# Shaping a minibinder for a RelE/ParE family toxin

The surface covered by the binder consisted of the target's N-terminal strand, a short loop and two helices, with hydrophobic side chains lying among charged and polar ones. The target was a RelE/ParE family toxin from a type II toxin-antitoxin system of Pseudomonadota, and the binder was an 86-residue miniprotein.

Target sequence: MKIVYLESAGDDLLWMRQYYESVFPEGRSRAQKQFHAVENLLLANPFIGHETHRKSVREFSIPKTPFSFIYRVWPERIEVLRVWDERQNRSILDD

Starting binder: QKRVLRFVFFALILPFFLDDESANSEEVRKLVREIEKQAIIVDRKRENGEDADDEKKKLIRLLRRLAKLDPSASNMVDSLISYALN

Backbone model:
């Protein structure tokens, strides 16, 4: 089992980096640890995230951050579709 | 041009995925900078319609070396390698 970040998550990941470099640098170390911990949690319990309105797409919030994994589960991999800043308008997720 | 992924975007987030010890390692920091530079070369060639096979192979070698130095980055490294192979 492995995690793969899809092309669709690229801008989300860049925003997350910029957020912790420019907006909230004091939170960077904790966010890195939480992000890594959630990756390991998803690998151990792929279905722990709640289901969304999109078929087979699940969501799991990263604790102590405004970000969530939006992901799908396959037999041998987890595909991360988005790393979504929950403070944004969720209608954008449908793009 | 709408959803053209650039390798440099993923290279720029690699430091976020490093563990604290690796992030402070000069060897690892130099490797991440080399990965970023190589990602830019690949992106530029793809934008120009040039063949980038040799440049992609070098990028993949650098990424694999990073994953050996810091297994915490392996998931992101695997994603970049998968994208480069497509």
């Amino acid at each position: 089992m492995k995690i793969v970040y899809l092309e669709s998550a690229g801008d989300d990941l860049l925003w997350m980096r910029q957020y912790y470099e420019s907006v909230f640098p004091e939170g960077r170390s904790r966010a890195q640890k939480q992000f890594h911990a959630v990756e390991n949690l998803l690998l151990a319990n792929p279905f722990i995230g709640h289901e969304t309105h999109r078929k087979s797409v699940r969501e799991f919030s990263i604790p102590k951050t405004p970000f969530s994994f939006i992901y799908r589960v396959w037999p041998e991999r987890i595909e991360v579709l988005r790393v979504w800043d929950e403070r944004q308008n969720r209608s954008i997720l449908d793009d | 041009q709408k959803r053209v992924l650039r390798f440099v975007f993923f290279a720029l987030i690699l430091p976020f995925f490093l563990d604290d010890e690796s992030a402070n390692s000069e060897e690892v920091r130099k490797l991440v900078r080399e990965i970023e530079k190589q990602a830019i070369i690949v992106d530029r060639k793809r934008e120009n319609g040039e063949d980038a096979d040799d440049e992609k192979k070098k990028l993949i070698r650098l990424l694999r070396r990073l994953a050996k130095l810091d297994p915490s980055a392996s998931n992101m490294v695997d994603s970049l390698i998968s994208y480069a192979l497509n």

All structures here were computed, and each change in binding reflects a prediction model's assessment of the interface, not a measurement. Every swap was made in the binder, on the best design so far.

## Trial 1: A23R

Ala23, in the binder's second helix, had no assignable contacts because the starting design lacked a reliable pose. With A23R, the modelled interaction became much stronger, and the swap was kept. Arg23 lay against target Arg28. Arginines can stack despite their shared positive charge, which may have helped settle the binder, although this contact hardly explains so large a gain.

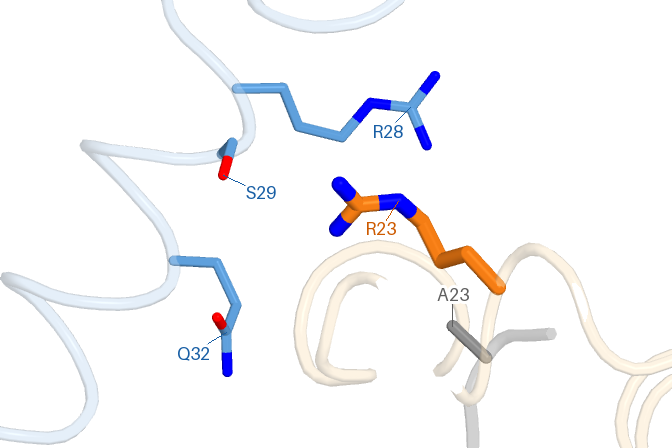
A23R with target Arg28, Ser29 and Gln32; close-ups show the old side chain in gray, the new one in orange and target residues in blue. Dashes in these pictures mark polar contacts in a single prediction; some don't hold up in repeat predictions, and the text doesn't count them.

## Trial 2: L5N

L5N replaced a loop leucine that rested against target Glu7. Predicted binding was essentially unchanged, and Leu5 stayed. Asn5 made no lasting contact with the target, suggesting that the leucine's packing had contributed little.

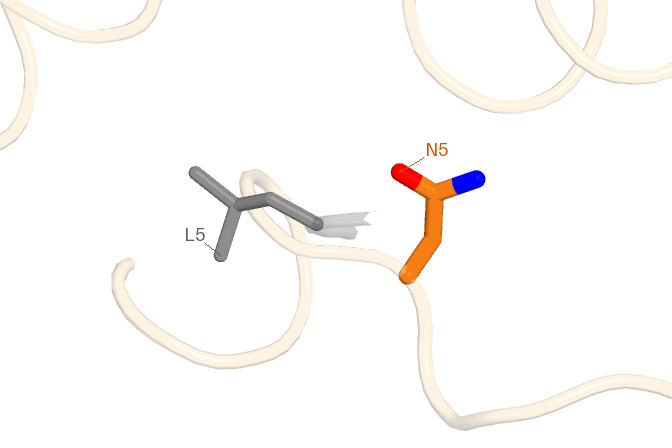
L5N, with the old binder overlaid on the new pose and no target residue near enough to draw.

## Trial 3: L5F+R23D

Before L5F+R23D, binder Leu5 touched target Glu7, and binder Arg23 lay against target Arg28. Predicted affinity fell steeply, so both swaps were dropped. Phe5 grazed target Tyr5 and Glu7, while Asp23 formed no stable contact despite its charge being opposite to that of Arg28. Binder Phe17 gained contacts with target His36, but binder Asp20 lost its bonds to Ser29 and Lys33. Losing Arg23 is a plausible cause, though the swaps cannot be separated.

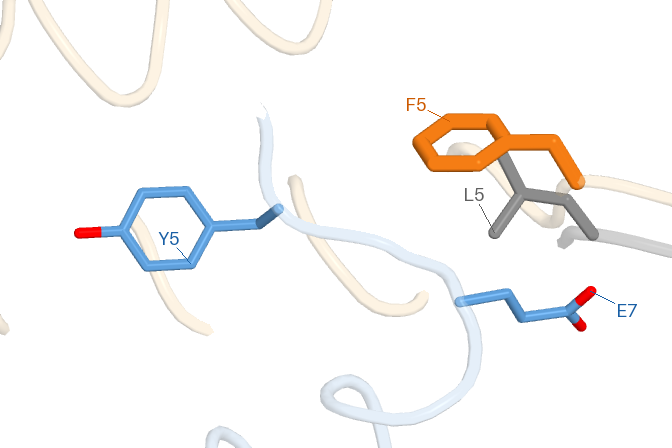
L5F beside target Tyr5 and Glu7.

## Trial 4: L18F

Binder Leu18, a loop residue, only brushed target Gln32. After L18F the modelled interface deteriorated sharply, and the leucine was retained. The variant could not be placed reliably on the target. Perhaps the rigid ring did not fit this loop, but there were no contacts to test that idea against.

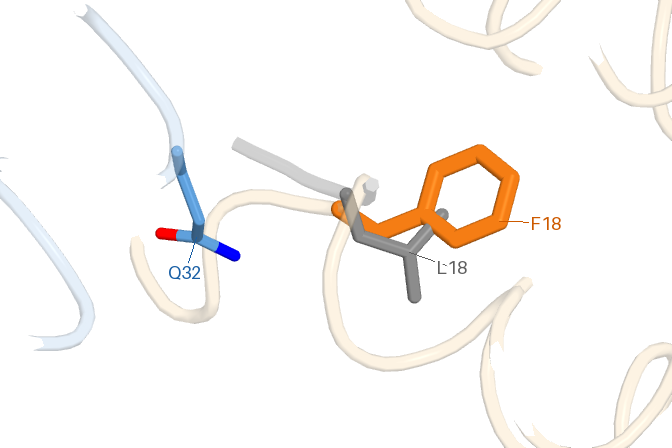
L18F near target Gln32.

## Trial 5: L12F

L12F altered a residue of the binder's first helix that took part in a backbone hydrogen bond with target Arg17. Predicted affinity held about level, and the swap was not adopted. Phe12 made only glancing contact with target Leu14 and Arg17, so the ring apparently found little to grip.

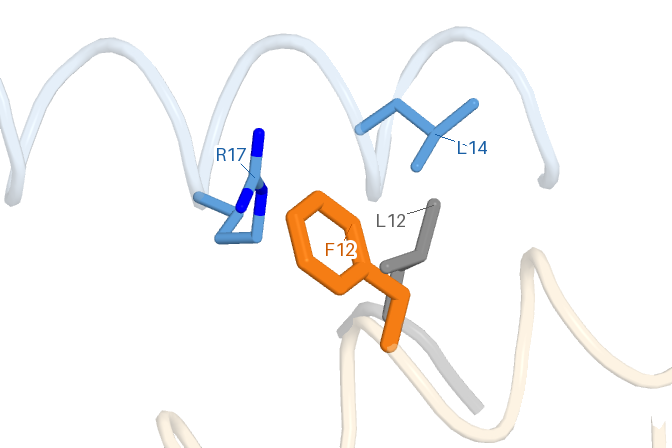
L12F with target Leu14 and Arg17.

## Trial 6: F9I

Phe9, also in the first helix, leaned on target Leu14. F9I made the modelled interaction stronger and was carried forward. Ile9 still met Leu14 and now reached target Gly10 as well. Glycine leaves a shallow hollow on a helix, which a compact, branched side chain probably fitted better than a flat ring.

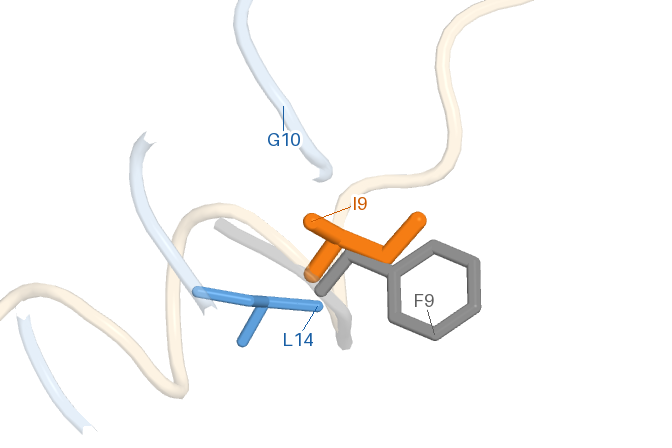
F9I with target Gly10 and Leu14.

## Trial 7: F10L+S82G

F10L+S82G changed Phe10, which covered target Glu7 and Gly10, and Ser82, which sat in the binder's fifth helix without a regular target partner. Predicted binding was reduced, and neither swap was kept. Neither Leu10 nor Gly82 held a contact with the target. The smaller leucine may have fallen short of the surface, or glycine may have loosened its helix.

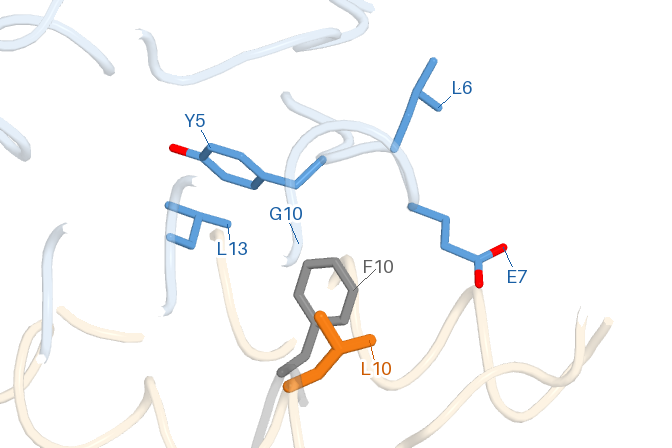
F10L with target Tyr5, Leu6, Glu7, Gly10 and Leu13.

## Trial 8: F10Y+F16M

F10Y+F16M changed Phe10 again, over target Glu7 and Gly10, together with Phe16. That first-helix residue nestled among target Met16, Arg17, Tyr20, Arg28, Ala31, Gln32 and Phe35, with a backbone hydrogen bond to Arg28.

The modelled interaction became far weaker, and both phenylalanines stayed. Tyr10 traded its packing for a hydrogen bond to the backbone of target Leu6. The binder's new Met16 kept the Arg28 bond but lost target Met16, Arg17 and Phe35. A flexible chain probably filled this pocket less well than a ring, though either swap could have contributed.

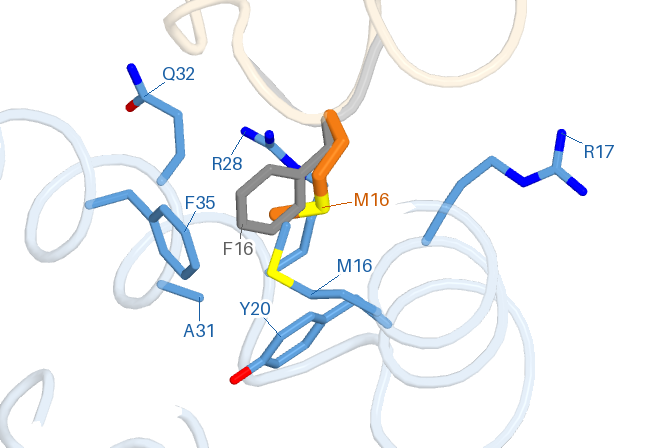
F16M among target Met16, Arg17, Tyr20, Arg28, Ala31, Gln32 and Phe35.

## Trial 9: D20G+M76A

Asp20, in the binder's second helix, formed salt bridges with target Arg28 and Lys33 and a hydrogen bond to Ser29. Met76, in the fifth helix, rested on target Tyr5. With D20G+M76A, predicted affinity fell a long way, and the pair was discarded. Neither shortened residue engaged the target, so the loss could reflect the missing polar network, the missing packing or both.

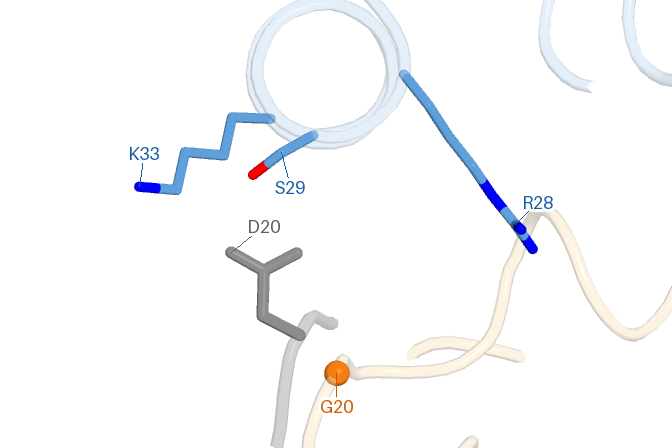
D20G with target Arg28, Ser29 and Lys33.

## Trial 10: L18W

L18W returned to the loop leucine, which lightly touched target Arg28 and Gln32. Predicted binding was greatly reduced, and Leu18 remained. Trp18 made a backbone hydrogen bond with Arg28, and binder Phe17 reached target His36, but binder Asp20 lost Ser29 and Lys33. Taken with L18F, this suggested that a bulky ring here disturbs the seating of nearby residues.

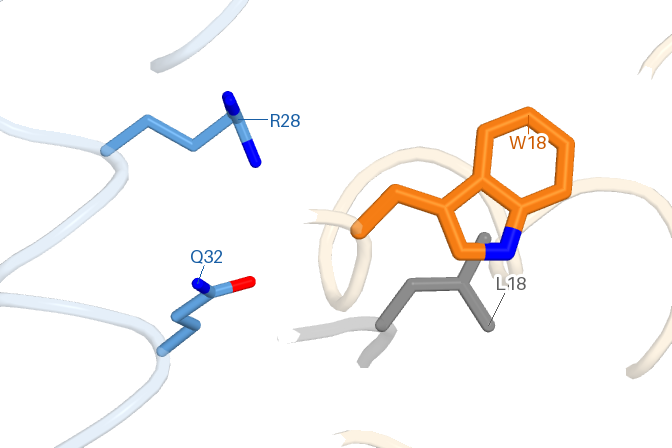
L18W beside target Arg28 and Gln32.

## Trial 11: D20Y

D20Y changed only the aspartate that bonded to target Arg28, Ser29 and Lys33. The modelled interface deteriorated severely, so Asp20 was retained. Tyr20 of the binder found no stable partner. This single swap supported the idea that the positively charged patch favors a small acidic group, although tyrosine's bulk may have added to the cost.

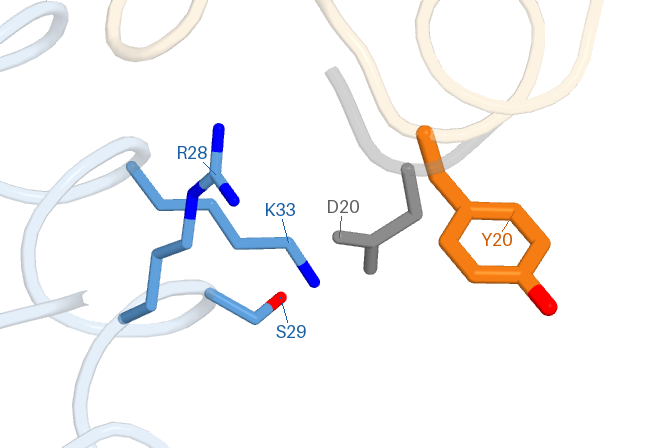
D20Y with target Arg28, Ser29 and Lys33.

## Trial 12: I13M

Ile13, in the binder's first helix, sat against target Leu13 and Leu14. I13M weakened the modelled interaction and was set aside. Met13 kept both leucines and reached target Arg17, but the pose shifted. Binder Arg3 and Leu5 gained backbone-to-backbone hydrogen bonds with target Glu7 and Tyr5, respectively. Meanwhile, binder Phe10 left Glu7 and Gly10, and Asp20 lost Ser29. The longer side chain apparently bought new contacts at the expense of more useful ones.

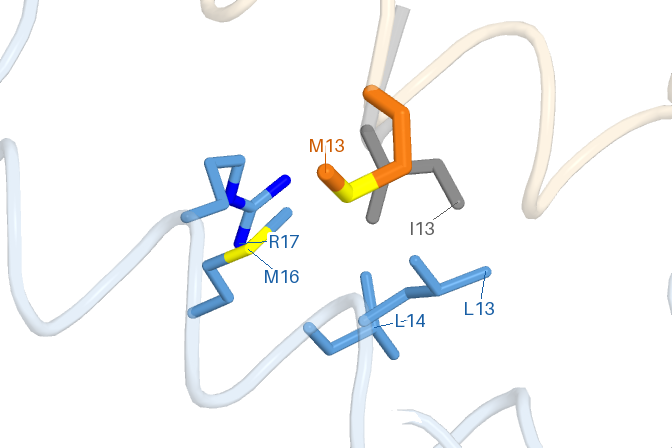
I13M with target Leu13, Leu14, Met16 and Arg17.

## Trial 13: F17L+K57R

Phe17, at the end of the binder's first helix, touched target Phe35 and made a backbone hydrogen bond with Gln32. Lys57, in the fourth helix, had no consistent target contact. F17L+K57R raised predicted affinity greatly, and both swaps joined the best design so far. Leu17 preserved the old contacts, Arg57 made none, and binder Phe10 gained target Leu13. The smaller leucine may have let the helix settle closer, but neither swap was tested alone.

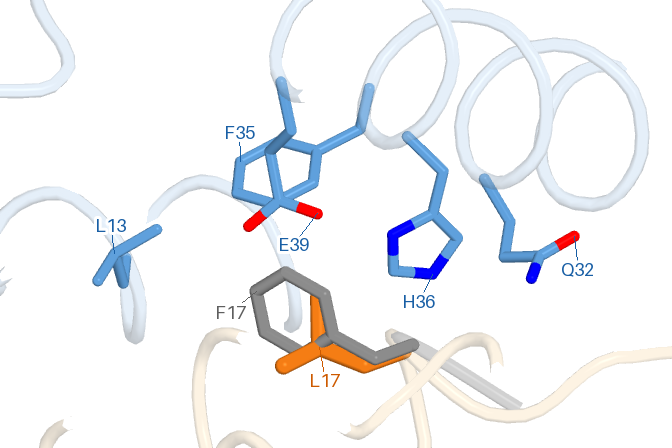
F17L with target Leu13, Gln32, Phe35, His36 and Glu39.

## Trial 14: I9V+L18I

I9V+L18I trimmed Ile9, which lay on target Gly10 and Leu14, and reshaped Leu18, which skimmed Gln32. Predicted binding stayed about the same, and the pair was not taken up. Val9 held the same partners, and Ile18 lightly touched target Arg28 and Gln32. Both positions seemed to tolerate a similar aliphatic residue, unless opposing effects cancelled.

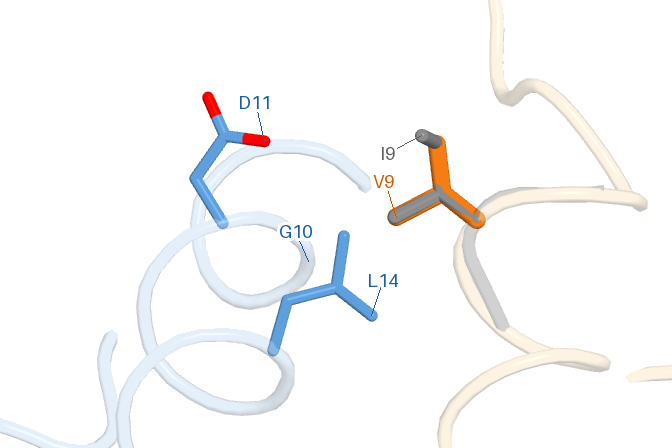
I9V with target Gly10, Asp11 and Leu14.

## Trial 15: V4T

Val4, in the binder's N-terminal loop, made only faint contact with target Glu7. V4T left the modelled interaction much as it was, and valine stayed. Thr4 was equally peripheral, so its hydroxyl presumably had little to offer.

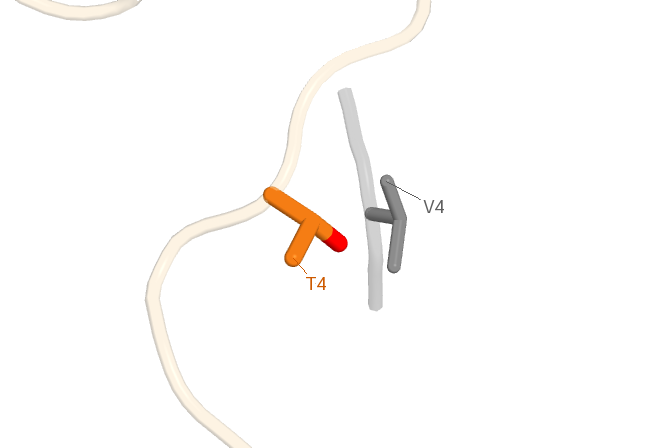
V4T, with no target residue close enough to be shown.

## Trial 16: F10W+F16Q

Binder Phe10 now covered target Tyr5, Glu7, Gly10 and Leu13, while Phe16 filled the pocket between the target's helices. Under F10W+F16Q, predicted affinity dropped heavily, and both swaps were rejected.

Trp10 kept only Tyr5. Gln16 retained target Arg17, Tyr20 and Arg28 and gained a backbone hydrogen bond to Arg28, but lost Met16, Ala31, Gln32 and Phe35. The binder's N-terminal loop gained backbone bonds to the target, while Ile9 lost Gly10 and Asp20 lost Lys33. An oversized ring and a polar group in a partly hydrophobic pocket were both plausible causes.

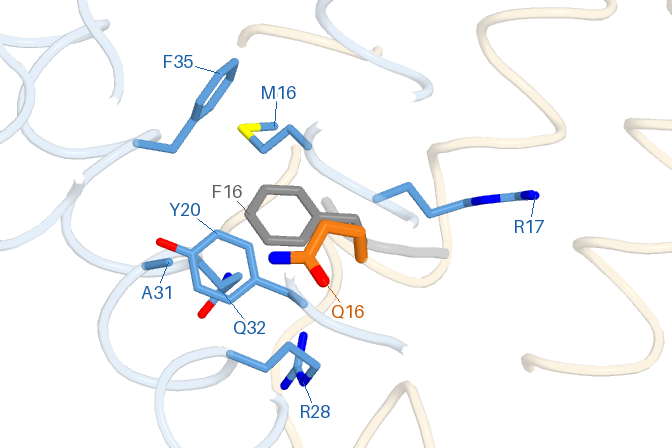
F16Q among target Met16, Arg17, Tyr20, Arg28, Ala31, Gln32 and Phe35.

## Trial 17: L17R

L17R replaced the leucine that touched target Phe35 and made a backbone hydrogen bond with Gln32. The modelled interface became much worse, and Leu17 stayed. Arg17 of the binder kept both contacts and even added a salt bridge to target Glu39. Elsewhere, binder Met76 gained target Leu13, and binder Arg3 lost Glu7. The contacts do not readily explain the decline, but placing a charge beside Phe35 may have cost more than the bridge repaid.

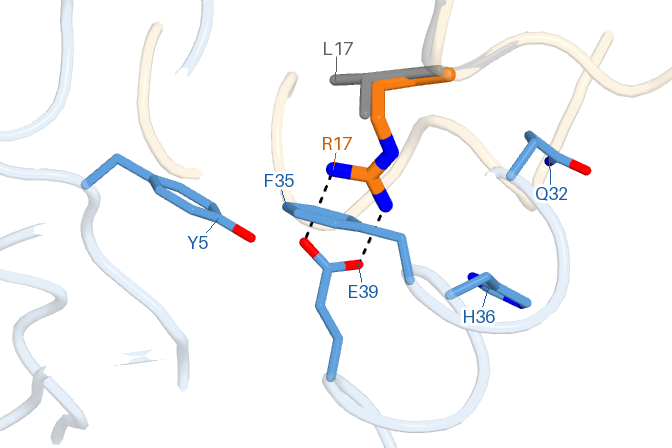
L17R with target Tyr5, Gln32, Phe35, His36 and Glu39.

## Trial 18: L17I

L17I put an isomer in place of the same leucine, next to target Gln32 and Phe35. Predicted binding was effectively unchanged, so leucine was kept. Ile17 lost the Phe35 packing but made backbone hydrogen bonds with both Gln32 and His36, and binder Ile13 reached target Gly10. A moderate, uncharged side chain seemed to matter more than that particular packing contact.

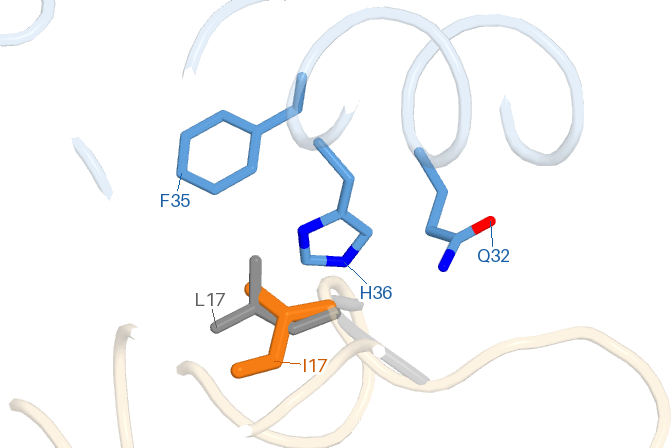
L17I with target Gln32, Phe35 and His36.

## The best design and what the target favors

The best design overall came from trial 13 and carried F9I+F17L+A23R+K57R. Its predicted binding was far better than that of the start, and its interface was modelled with confidence.

Final binder: QKRVLRFVIFALILPFLLDDESRNSEEVRKLVREIEKQAIIVDRKRENGEDADDEKRKLIRLLRRLAKLDPSASNMVDSLISYALN

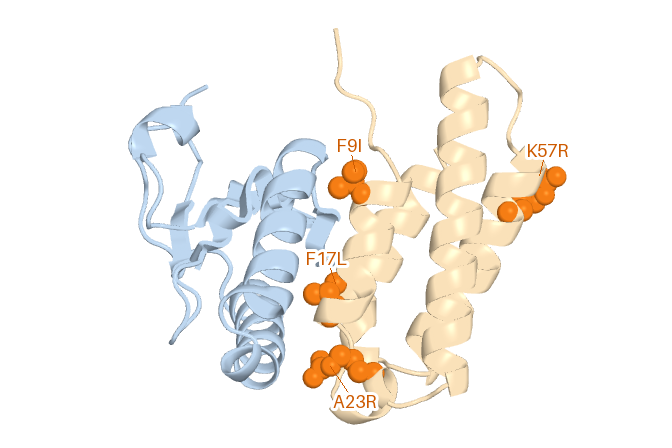
The final complex, with the target in pale blue, the binder in pale orange and side chains that differ from the start as orange spheres.

The predictions favored a hydrophobic face on the binder's first helix. This meant a compact, branched residue at position 9 over target Gly10 and Leu14, isoleucine at 13 against Leu13 and Leu14, and leucine or isoleucine at 17 near Gln32. Phe10 and Phe16 packed broadly, and every variant replacing either had weaker predicted binding, although each also carried another swap.

Beside this face, the predictions favored Asp20 at target Ser29 and Lys33, and Arg23 against target Arg28. The binder's fifth helix completed the interface, with Asn75 at target Glu39 and Met76, Ser79 and Tyr83 along Val4 and Tyr5, but none of these was tested alone. Binder positions 4, 5 and 12 tolerated the single swaps tried.

The predictions argued against aromatic rings at position 18, arginine at 17, methionine at 13 and giving up the aspartate at 20. Overall, they favored side chains sized to their sites over added hydrogen bonds or salt bridges that came with a poorer fit.